A histidine sits midway along a strand of the target, a YCII-related domain-containing protein from Tremellomycetes. It is the most distinctive side chain of the site: able to hydrogen-bond, yet ringed by greasy neighbors. The effect of each replacement below is inferred from a computational model of the complex; structures and outcomes alike are computed, not measured.

Target sequence: MPRFLCYCPDYPDSLEKRFSVRPQHLVAAKADLDSGVQSAQPPLCVHGVPFLPRIGTKQRDAVLPEGTPNIAGSFMIYRFDSIEECWARLKADVYWTAGVWDKERMEVEELIG

Starting binder, the first current lead: MEKEVRQYEDGSFSYGMTMEELAEYLYESAKRMKNRDKRLYELLLKALYSVLDILGYTEEEIEEVLDEVRNN

Computed backbone of the complex, before any changes:
Amino acid sequence: MPRFLCYCPDYPDSLEKRFSVRPQHLVAAKADLDSGVQSAQPPLCVHGVPFLPRIGTKQRDAVLPEGTPNIAGSFMIYRFDSIEECWARLKADVYWTAGVWDKERMEVEELIG
Amino acid sequence: MEKEVRQYEDGSFSYGMTMEELAEYLYESAKRMKNRDKRLYELLLKALYSVLDILGYTEEEIEEVLDEVRNN
């Protein structure tokens, strides 16, 4: 089954929105991760990584409320039969529908090897 | 050995790889793709940066690793 590396940067100033819907995102992400356990197959999502703003940027150095992680987006590695199915999953994610991910900067590439 | 799901405080997770192993995979994959698939290569470098950052690498250390891929 092909694997896809997904780069999903957030809109600027979307941190509050990300945290407001994050429980819903994590339920779906856990379901993707658990999909292989029940079927004795590798899961649909094999990696999910929230990433930080680039070091040395104003966003990285922003003063945030205590206990607020400074997240600038998500990387994922998904397993699907096609890139179209991978995009369909991303578009169904609450981070897409709630406007957390910057749809115009999202990138998906099929991994080779 | 049974494959495991690993979850971390920052919300990251992985199946079958540690974050260190993921960084190594991304590094080696970027080297393989450098002259084969420019779009995938560039995306692999972005992912590698992020994983090294999470692992606690300094900016100088990250750029040294990325420069090694770019120059070799």

In the starting model, the target's His47 meets Phe13, Met17 and Leu22 of the binder. The binder's second strand pairs backbone to backbone with Val46 and Gly48. Its second helix covers the target's Leu5 and Phe75, beside an acidic patch of Glu107, Glu109 and Glu110. Elsewhere on that helix, Asp53 forms a salt bridge with the target's Arg60.

## Mutant 1: L40R, K46R, D53E

All three replacements fall on helix 2. Leu40 lies against the target's Glu109, Glu110, Leu111 and Ile112; Lys46 is salt-bridged to Glu107, and Asp53 to Arg60. With the three applied, binding to the target is presumably reduced, and the lead stays. Arg40 gains a salt bridge with Glu109 and a hydrogen bond to the backbone of Glu110, while the other two salt bridges persist. Arg40 no longer touches Leu111, so lost greasy contact may outweigh the added charge pairing.

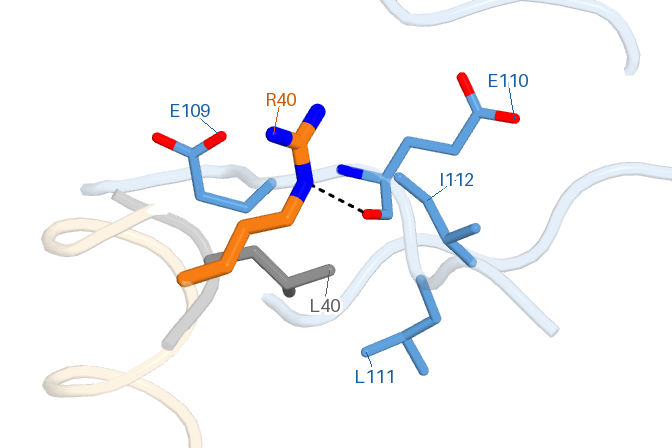
Close-up of L40R near the target's Glu109, Glu110, Leu111 and Ile112 (blue), with the old side chain gray and the new one orange. Only one of the repeated predictions is pictured each time, with dashes for its possible hydrogen bonds; the description keeps to bonds found in a majority of the models.

## Mutant 2: L40Q, A47R

Leu40 is replaced again, now with Ala47, a small helix 2 residue against the target's Leu5 and Phe75. The L40Q, A47R variant is predicted to be a far weaker binder than the current lead, which is kept. The model settles on no reliable placement for either new side chain. A likely reason is that both bring polarity to greasy surroundings, and arginine also brings bulk.

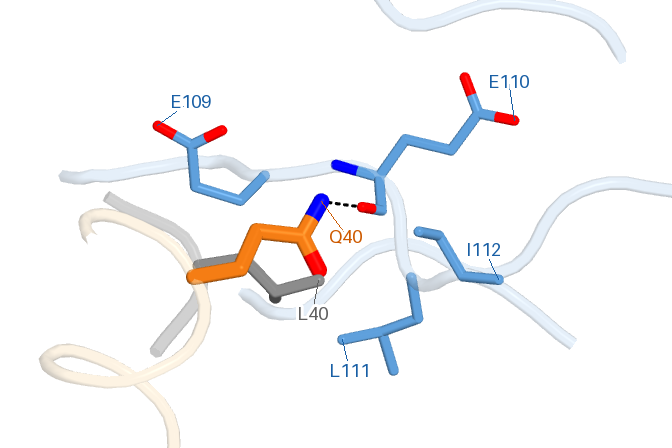
Close-up of L40Q, with the target's Glu109, Glu110, Leu111 and Ile112.

## Mutant 3: R32A

Arg32, on helix 1, only grazes the target's Ile112 and Gly113. Of the two, the current lead and the R32A variant, the better predicted binder is neither; the lead is retained. Ala32 has no steady contact with the target. Arg32 probably contributes little, since so little contact is there to lose.

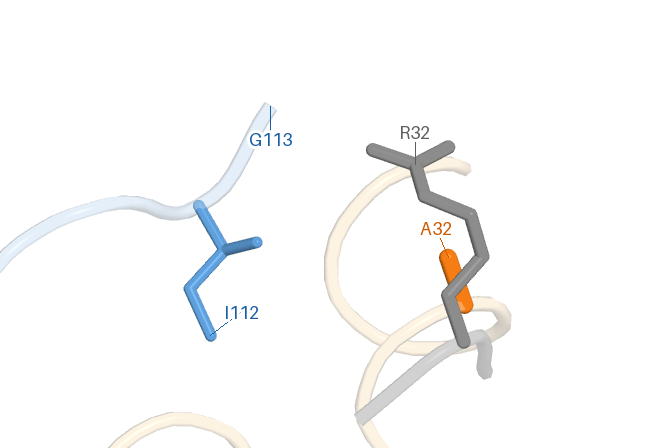
Close-up of R32A, with the target's Ile112 and Gly113.

## Mutant 4: Q7Y, I54N

Gln7, on strand 1, makes slight contact with the target's Leu33. Ile54, on helix 2, does the same with Val49 and Pro50. Under the paired replacements, interaction with the target is predicted to be favored, and both are carried forward. Tyr7 now rests against Leu33, and Asn54 hydrogen-bonds to the backbone of Pro50. An aromatic ring on leucine and a polar group near an exposed backbone both make chemical sense, but this mutant cannot divide the gain.

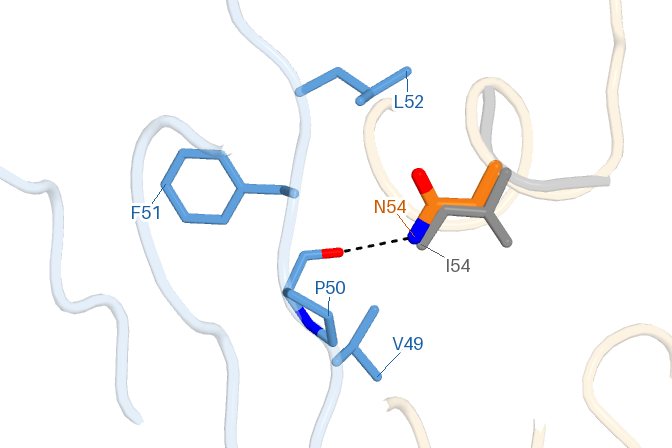
Close-up of I54N, with the target's Val49, Pro50, Phe51 and Leu52.

## Mutant 5: L22T, Y25E, Y49D

Two replacements lie on helix 1: Leu22 touches the target's His47, and Tyr25 hydrogen-bonds to Arg3. The third is on helix 2, where Tyr49 covers Arg54. Taken together, L22T, Y25E and Y49D appear to disfavor binding strongly in the model, so the lead is unchanged. Yet the new contacts look reasonable: Thr22 hydrogen-bonds to His47, and Glu25 and Asp49 form salt bridges with Arg3 and Arg54. The loss of one leucine and two aromatic rings may cost more than these polar links return.

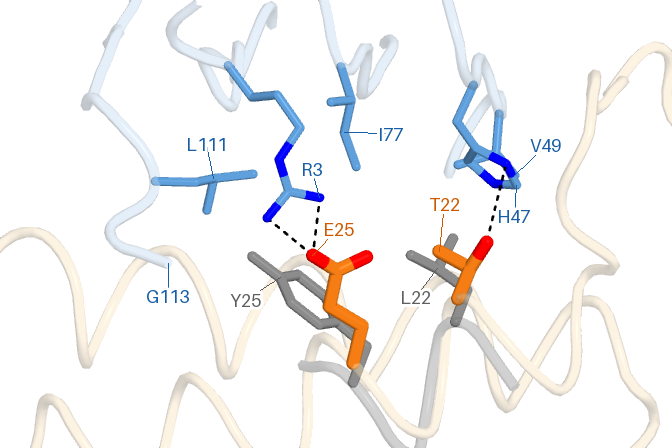
Close-up of L22T and Y25E, with target residues including Arg3, His47 and Gly113.

## Mutant 6: Y15R, K46Y, I62F

Tyr15, on strand 2, lies over the target's Pro42, Pro43 and Val46. Lys46 touches Tyr7 and is salt-bridged to Glu107, while Ile62, on helix 3, skims Ile55. For this variant, the predicted affinity declines sharply, and the lead stands. Arg15 keeps its backbone pairing with Val46 but turns to Leu33, leaving both prolines. Tyr46 gains contact with Phe51, Arg54 and Phe75 but gives up the salt bridge; Phe62 finds no steady contact. Losing the ring over the prolines and the charge pair is a plausible joint cause.

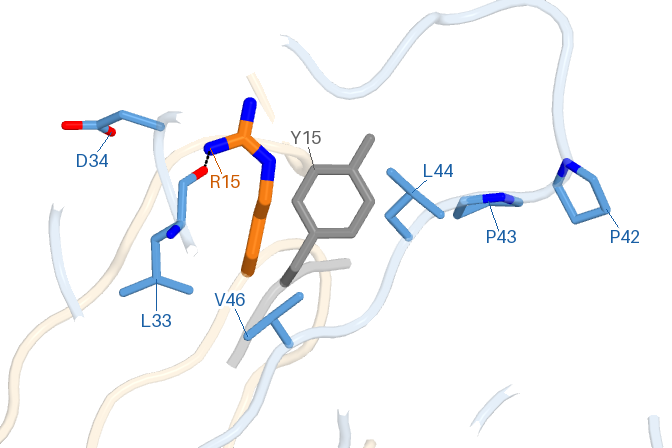
Close-up of Y15R, with target residues including Leu33, Pro42, Pro43 and Val46.

## Mutant 7: R6Y, E42K, S50A

Arg6, on strand 1, and Glu42, on helix 2, have no steady contact with the target. Ser50, on helix 2, sits against Phe51 and Phe75. With all three replaced, binding to the target is presumably enhanced, and the set is carried forward. Tyr6 and Lys42 still touch nothing steadily, and Ala50 keeps both phenylalanines. Removing a polar hydroxyl from between aromatic rings may help, but the three effects are not separated.

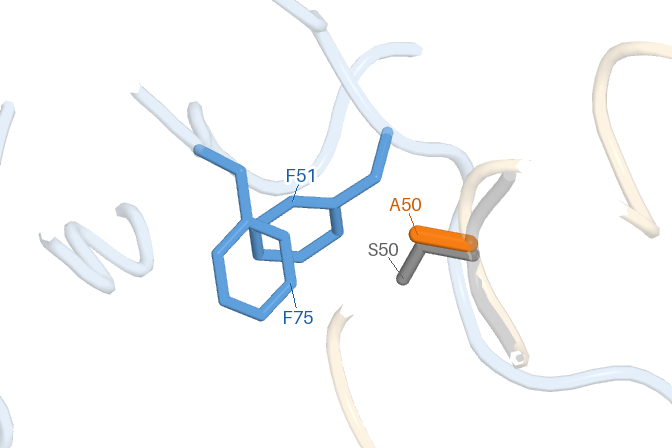
Close-up of S50A, with the target's Phe51 and Phe75.

## Mutant 8: Y7I, L43M

Tyr7 rests against the target's Leu33. Leu43, on helix 2, fills a space between Leu5, Tyr7, Glu107 and Glu109. The Y7I, L43M variant is predicted to be a weaker binder than the current lead, which remains. Ile7 loses steady contact with Leu33, while Met43 keeps all its partners and adds Cys6 and Val108. The lost ring at position 7 is the more visible deficit, though the pair is untested apart.

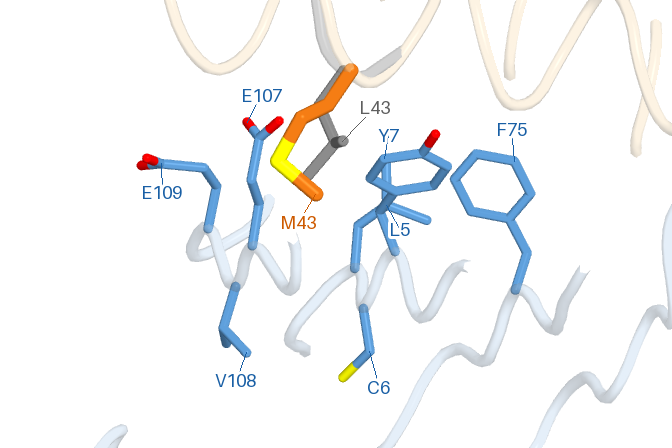
Close-up of L43M, with target residues including Leu5, Tyr7, Glu107 and Glu109.

## Mutant 9: L43H, L44K

Leu43 is joined here by its neighbor Leu44, which touches the target's Leu5. Of the two, the current lead and the L43H, L44K variant, the better predicted binder is the lead, by a large margin. Neither new side chain is placed reliably. Swapping two adjacent leucines for polar residues probably strips the greasy cover from Leu5.

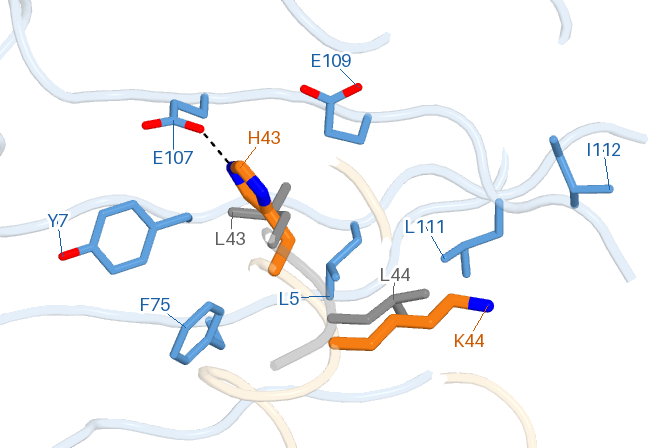
Close-up of L43H and L44K, with target residues including Leu5, Tyr7, Glu107 and Glu109.

## Mutant 10: N54I

This single replacement restores the starting residue at position 54, where Asn54 hydrogen-bonds to the backbone of Pro50. Under N54I, interaction with the target is predicted to be disfavored, and asparagine stays. Ile54 makes only faint contact with Val49 and Pro50. Isoleucine cannot form the side-chain hydrogen bond, which likely accounts for the drop.

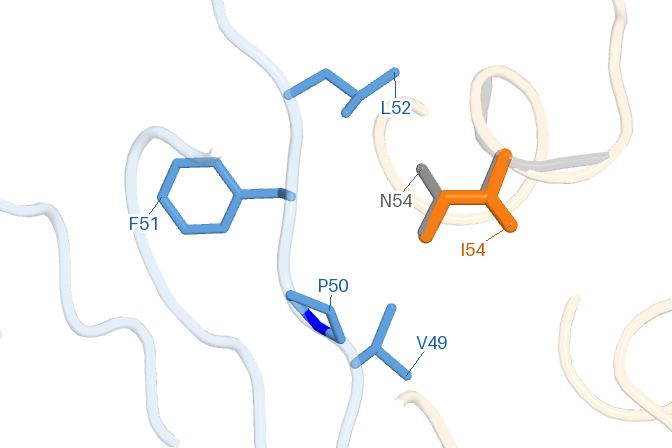
Close-up of N54I, with the target's Val49, Pro50, Phe51 and Leu52.

## Mutant 11: M19N, S29K, N54F

Met19, on helix 1, touches the target's Val49; Ser29, on the same helix, touches nothing steadily; Asn54 bonds to the backbone of Pro50. Taken together, the replacements appear to disfavor binding in the model, and none is kept. Phe54 lies on Val49 and Pro50, Asn19 almost loses Val49, and Lys29 gains a hydrogen bond to the backbone of Ile112. Greasy contact at position 54 may not make up for the lost polar bond, though M19N could also contribute.

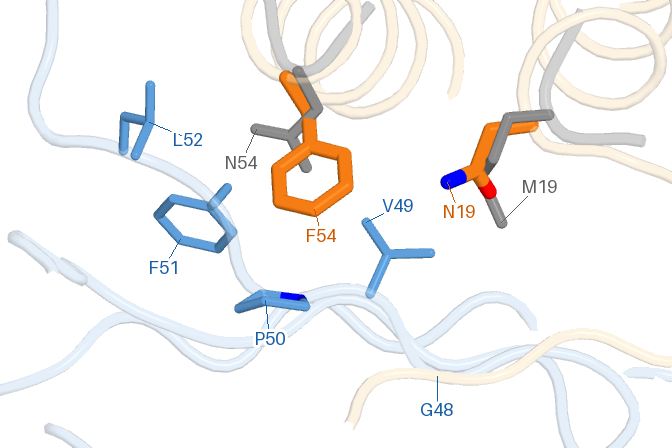
Close-up of N54F and M19N, with target residues including Gly48, Val49 and Pro50.

## Mutant 12: Y7I, D37N, L40M

Tyr7 covers Leu33, and Leu40 meets Glu109, Leu111 and Ile112. Asp37, in a loop, sits near Glu109, a target residue of like charge. For this variant, the predicted affinity declines steeply; the lead holds. Ile7 again loses Leu33, Asn37 removes the charge clash without gaining a steady contact, and Met40 exchanges Ile112 for Glu110. The missing ring at position 7 may matter, but the contacts do not fully explain so large a drop.

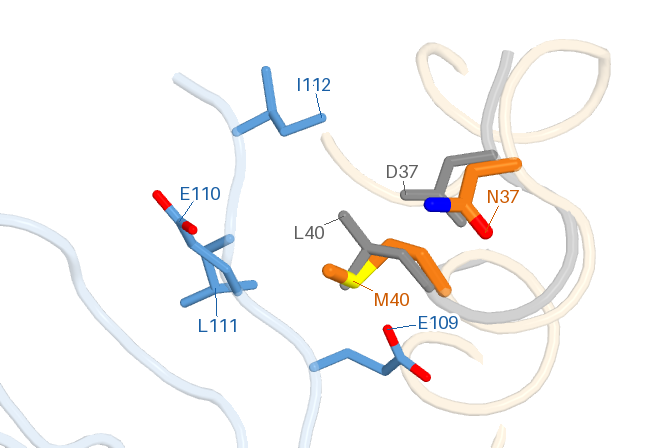
Close-up of L40M and D37N, with the target's Glu109, Glu110, Leu111 and Ile112.

## Mutant 13: V51L

Val51, on helix 2, touches the target's Val49. With V51L applied, binding to the target is presumably reduced, and valine is retained. Leu51 reaches both Val49 and Phe75, while Lys46 loses Phe75 and Asp53 loses Ile55. The larger side chain perhaps disturbs neighbors that already fit.

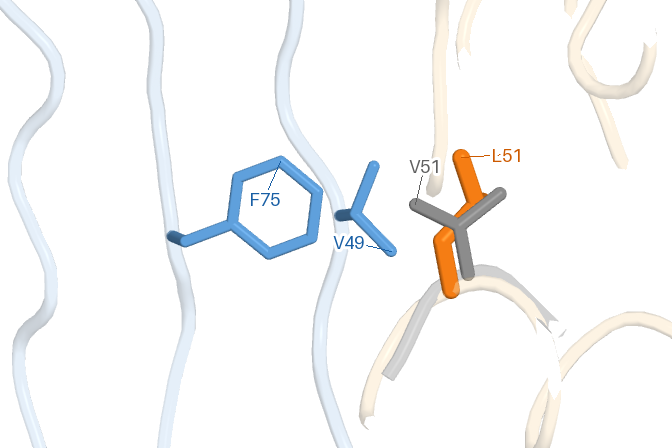
Close-up of V51L, with the target's Val49 and Phe75.

## Mutant 14: Y15I, M17L, E59A

Tyr15 covers Pro42, Pro43 and Val46; Met17, in the following loop, touches His47; Glu59, on helix 3, touches Ile55. The Y15I, M17L, E59A variant is predicted to be a weaker binder than the current lead, and all three are dropped. Ile15 keeps the backbone pairing, Pro43 and Val46, and adds Leu33, but loses Pro42. Leu17 and Ala59 keep their partners. The absent aromatic ring beside the prolines is a likely contributor.

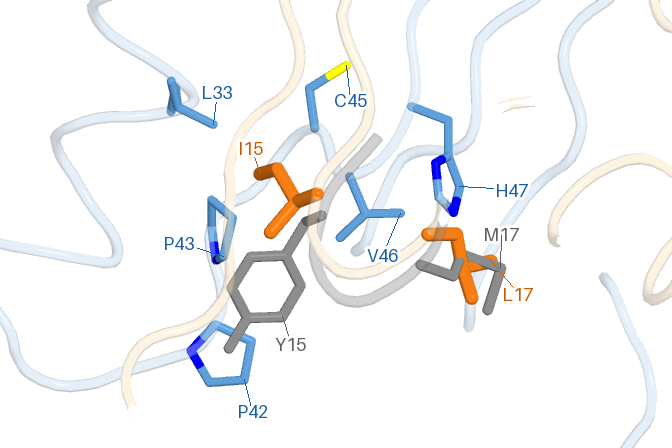
Close-up of Y15I and M17L, with target residues including Pro42, Pro43, Val46 and His47.

## Mutant 15: A47G, A50V

Ala47 touches Leu5 and Phe75, and Ala50 touches Phe51 and Phe75. Of the two, the current lead and the A47G, A50V variant, the better predicted binder is the lead. Gly47 has only a trace of contact with Phe75, and Val50 trades Phe75 for Val49. Glycine also tends to loosen a helix, a plausible cost alongside the weakened cover of Phe75.

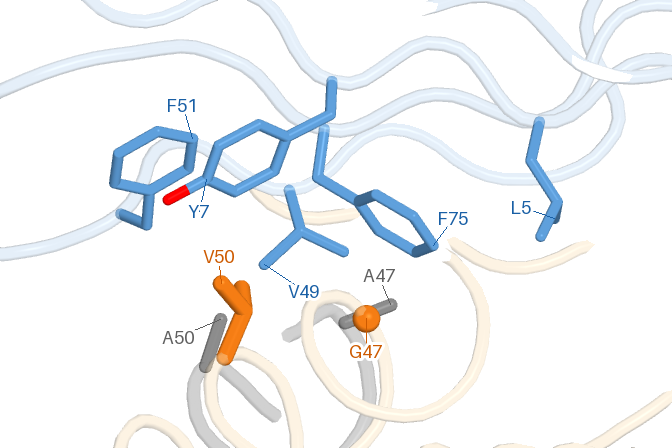
Close-up of A50V and A47G, with target residues including Leu5, Phe51 and Phe75.

## Mutant 16: E4K

Glu4, in the loop before strand 1, has no steady contact with the target. Under E4K, interaction with the target is predicted to be favored, and the lysine is carried forward. Lys4 makes no steady contact either, so the contacts leave the gain unexplained.

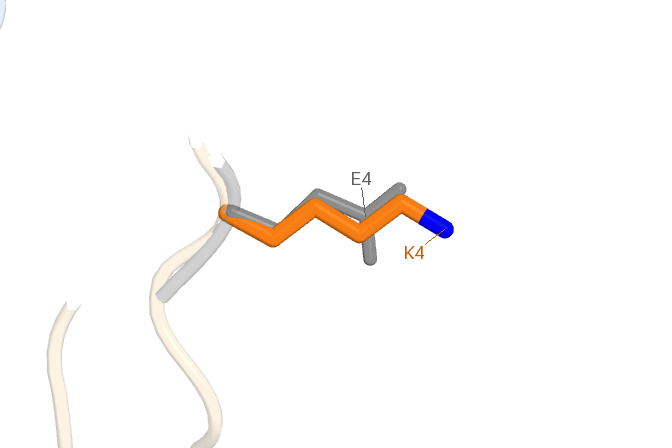
Close-up of E4K, where no target residue is close enough to be drawn.

## Mutant 17: A47Q, D53Y

Ala47 sits against Leu5 and Phe75, and Asp53 is salt-bridged to Arg60. Taken together, the two replacements appear to disfavor binding strongly in the model, and the lead is unchanged. Gln47 keeps both partners and adds Ile77. Tyr53 touches Leu52 but loses Arg60, which pairs with the binder's Glu59 instead. A polar side chain on a greasy patch and a lost charge at position 53 are both possible causes.

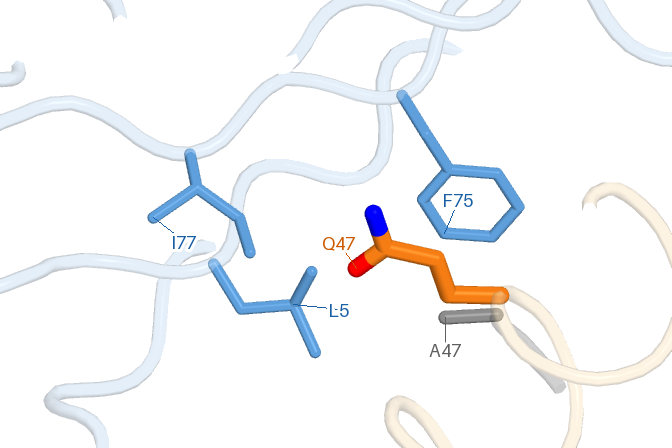
Close-up of A47Q, with the target's Leu5, Phe75 and Ile77.

## Mutant 18: L22K, R36A, L40E

Leu22 touches His47, Leu40 meets Glu109, Leu111 and Ile112, and Arg36, in a loop, brushes Ile112. For this variant, the predicted affinity holds steady, and the lead is retained. Lys22 keeps His47 and hydrogen-bonds to the backbone of Val46. Glu40 keeps Leu111 and bonds to the backbone of Ile112, while Ala36 has no steady contact. The new polar bonds may offset the lost greasy contact.

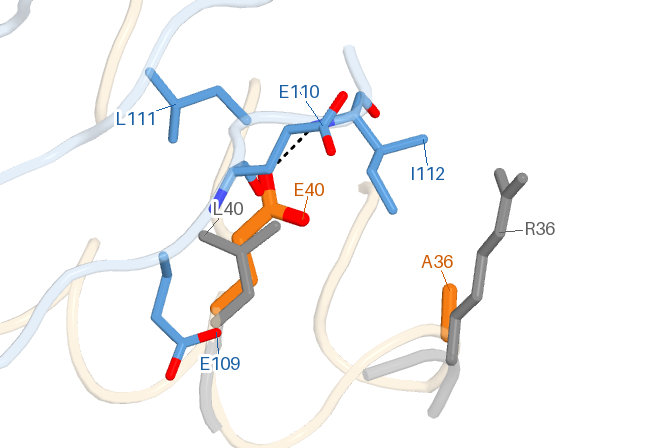
Close-up of L40E and R36A, with the target's Glu109, Glu110, Leu111 and Ile112.

## Mutant 19: F13H

Phe13, on strand 2, lies among Leu33, Cys45, His47 and Gly48, and its backbone pairs with Gly48. With F13H applied, binding to the target is presumably reduced, and phenylalanine stays. His13 keeps the backbone pairing, Leu33 and His47, and adds a hydrogen bond to the backbone of Cys45. Its smaller, more polar ring probably fills this greasy space less well.

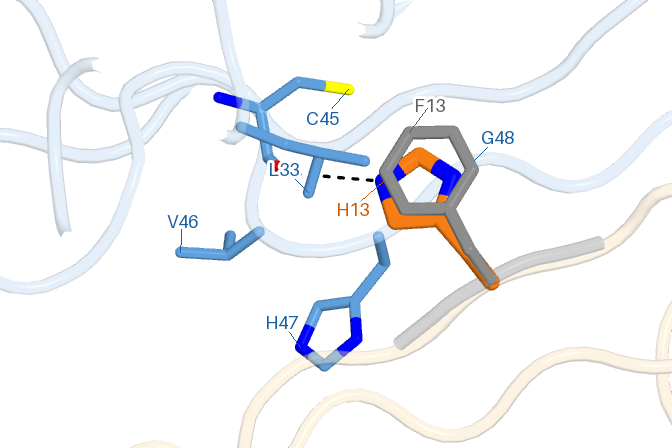
Close-up of F13H, with target residues including Leu33, Cys45, His47 and Gly48.

## Final lead

The overall best is the lead from mutant 16, carrying E4K, R6Y, Q7Y, E42K, S50A and I54N. It is predicted to bind far better than the starting design.

Final binder sequence: MEKKVYYYEDGSFSYGMTMEELAEYLYESAKRMKNRDKRLYKLLLKALYAVLDNLGYTEEEIEEVLDEVRNN

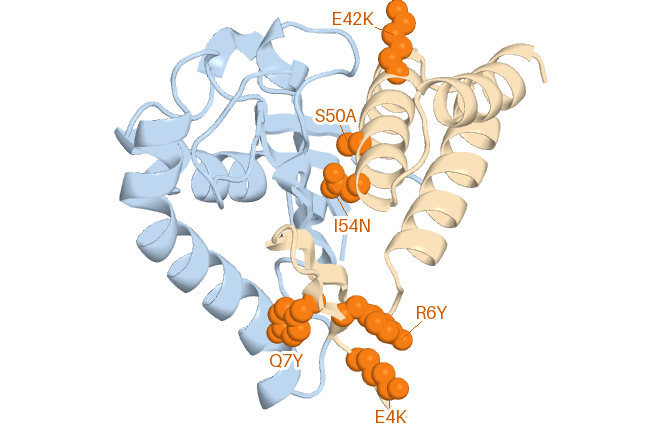
The whole final complex, with the target pale blue, the binder pale orange and the side chains that differ from the start shown as orange spheres.

## What this target wants from a binder

The predictions favor an aromatic strand facing His47 and its neighbors. Phe13 is supported by a single replacement. Tyr15 over the prolines and Tyr7 on Leu33 are supported only by mutants with several changes.

On helix 2, they favor a close greasy fit against Leu5 and Phe75: leucine at 43 and 44, and alanine at 47 and 50. Polar, larger or missing side chains there all occur in weaker mutants, though never alone. Val51 is better isolated; even one extra carbon is predicted to cost binding.

Position 54 calls for asparagine, whose side chain reaches the backbone of Pro50. Isoleucine alone is predicted to be worse, and phenylalanine is no rescue in its group. An acid at 53 facing Arg60 and a lysine at 46 facing Glu107 suit the charges, but their separate worth is untested.

Positions 22 and 40 are less settled: each fails in some groups, yet L22K and L40E together with R36A are predicted to be neutral. Arg32 appears dispensable. The gain from E4K is a reminder that contacts do not explain everything. Above all, the predictions warn against assuming that a new salt bridge or hydrogen bond repays lost greasy or aromatic contact.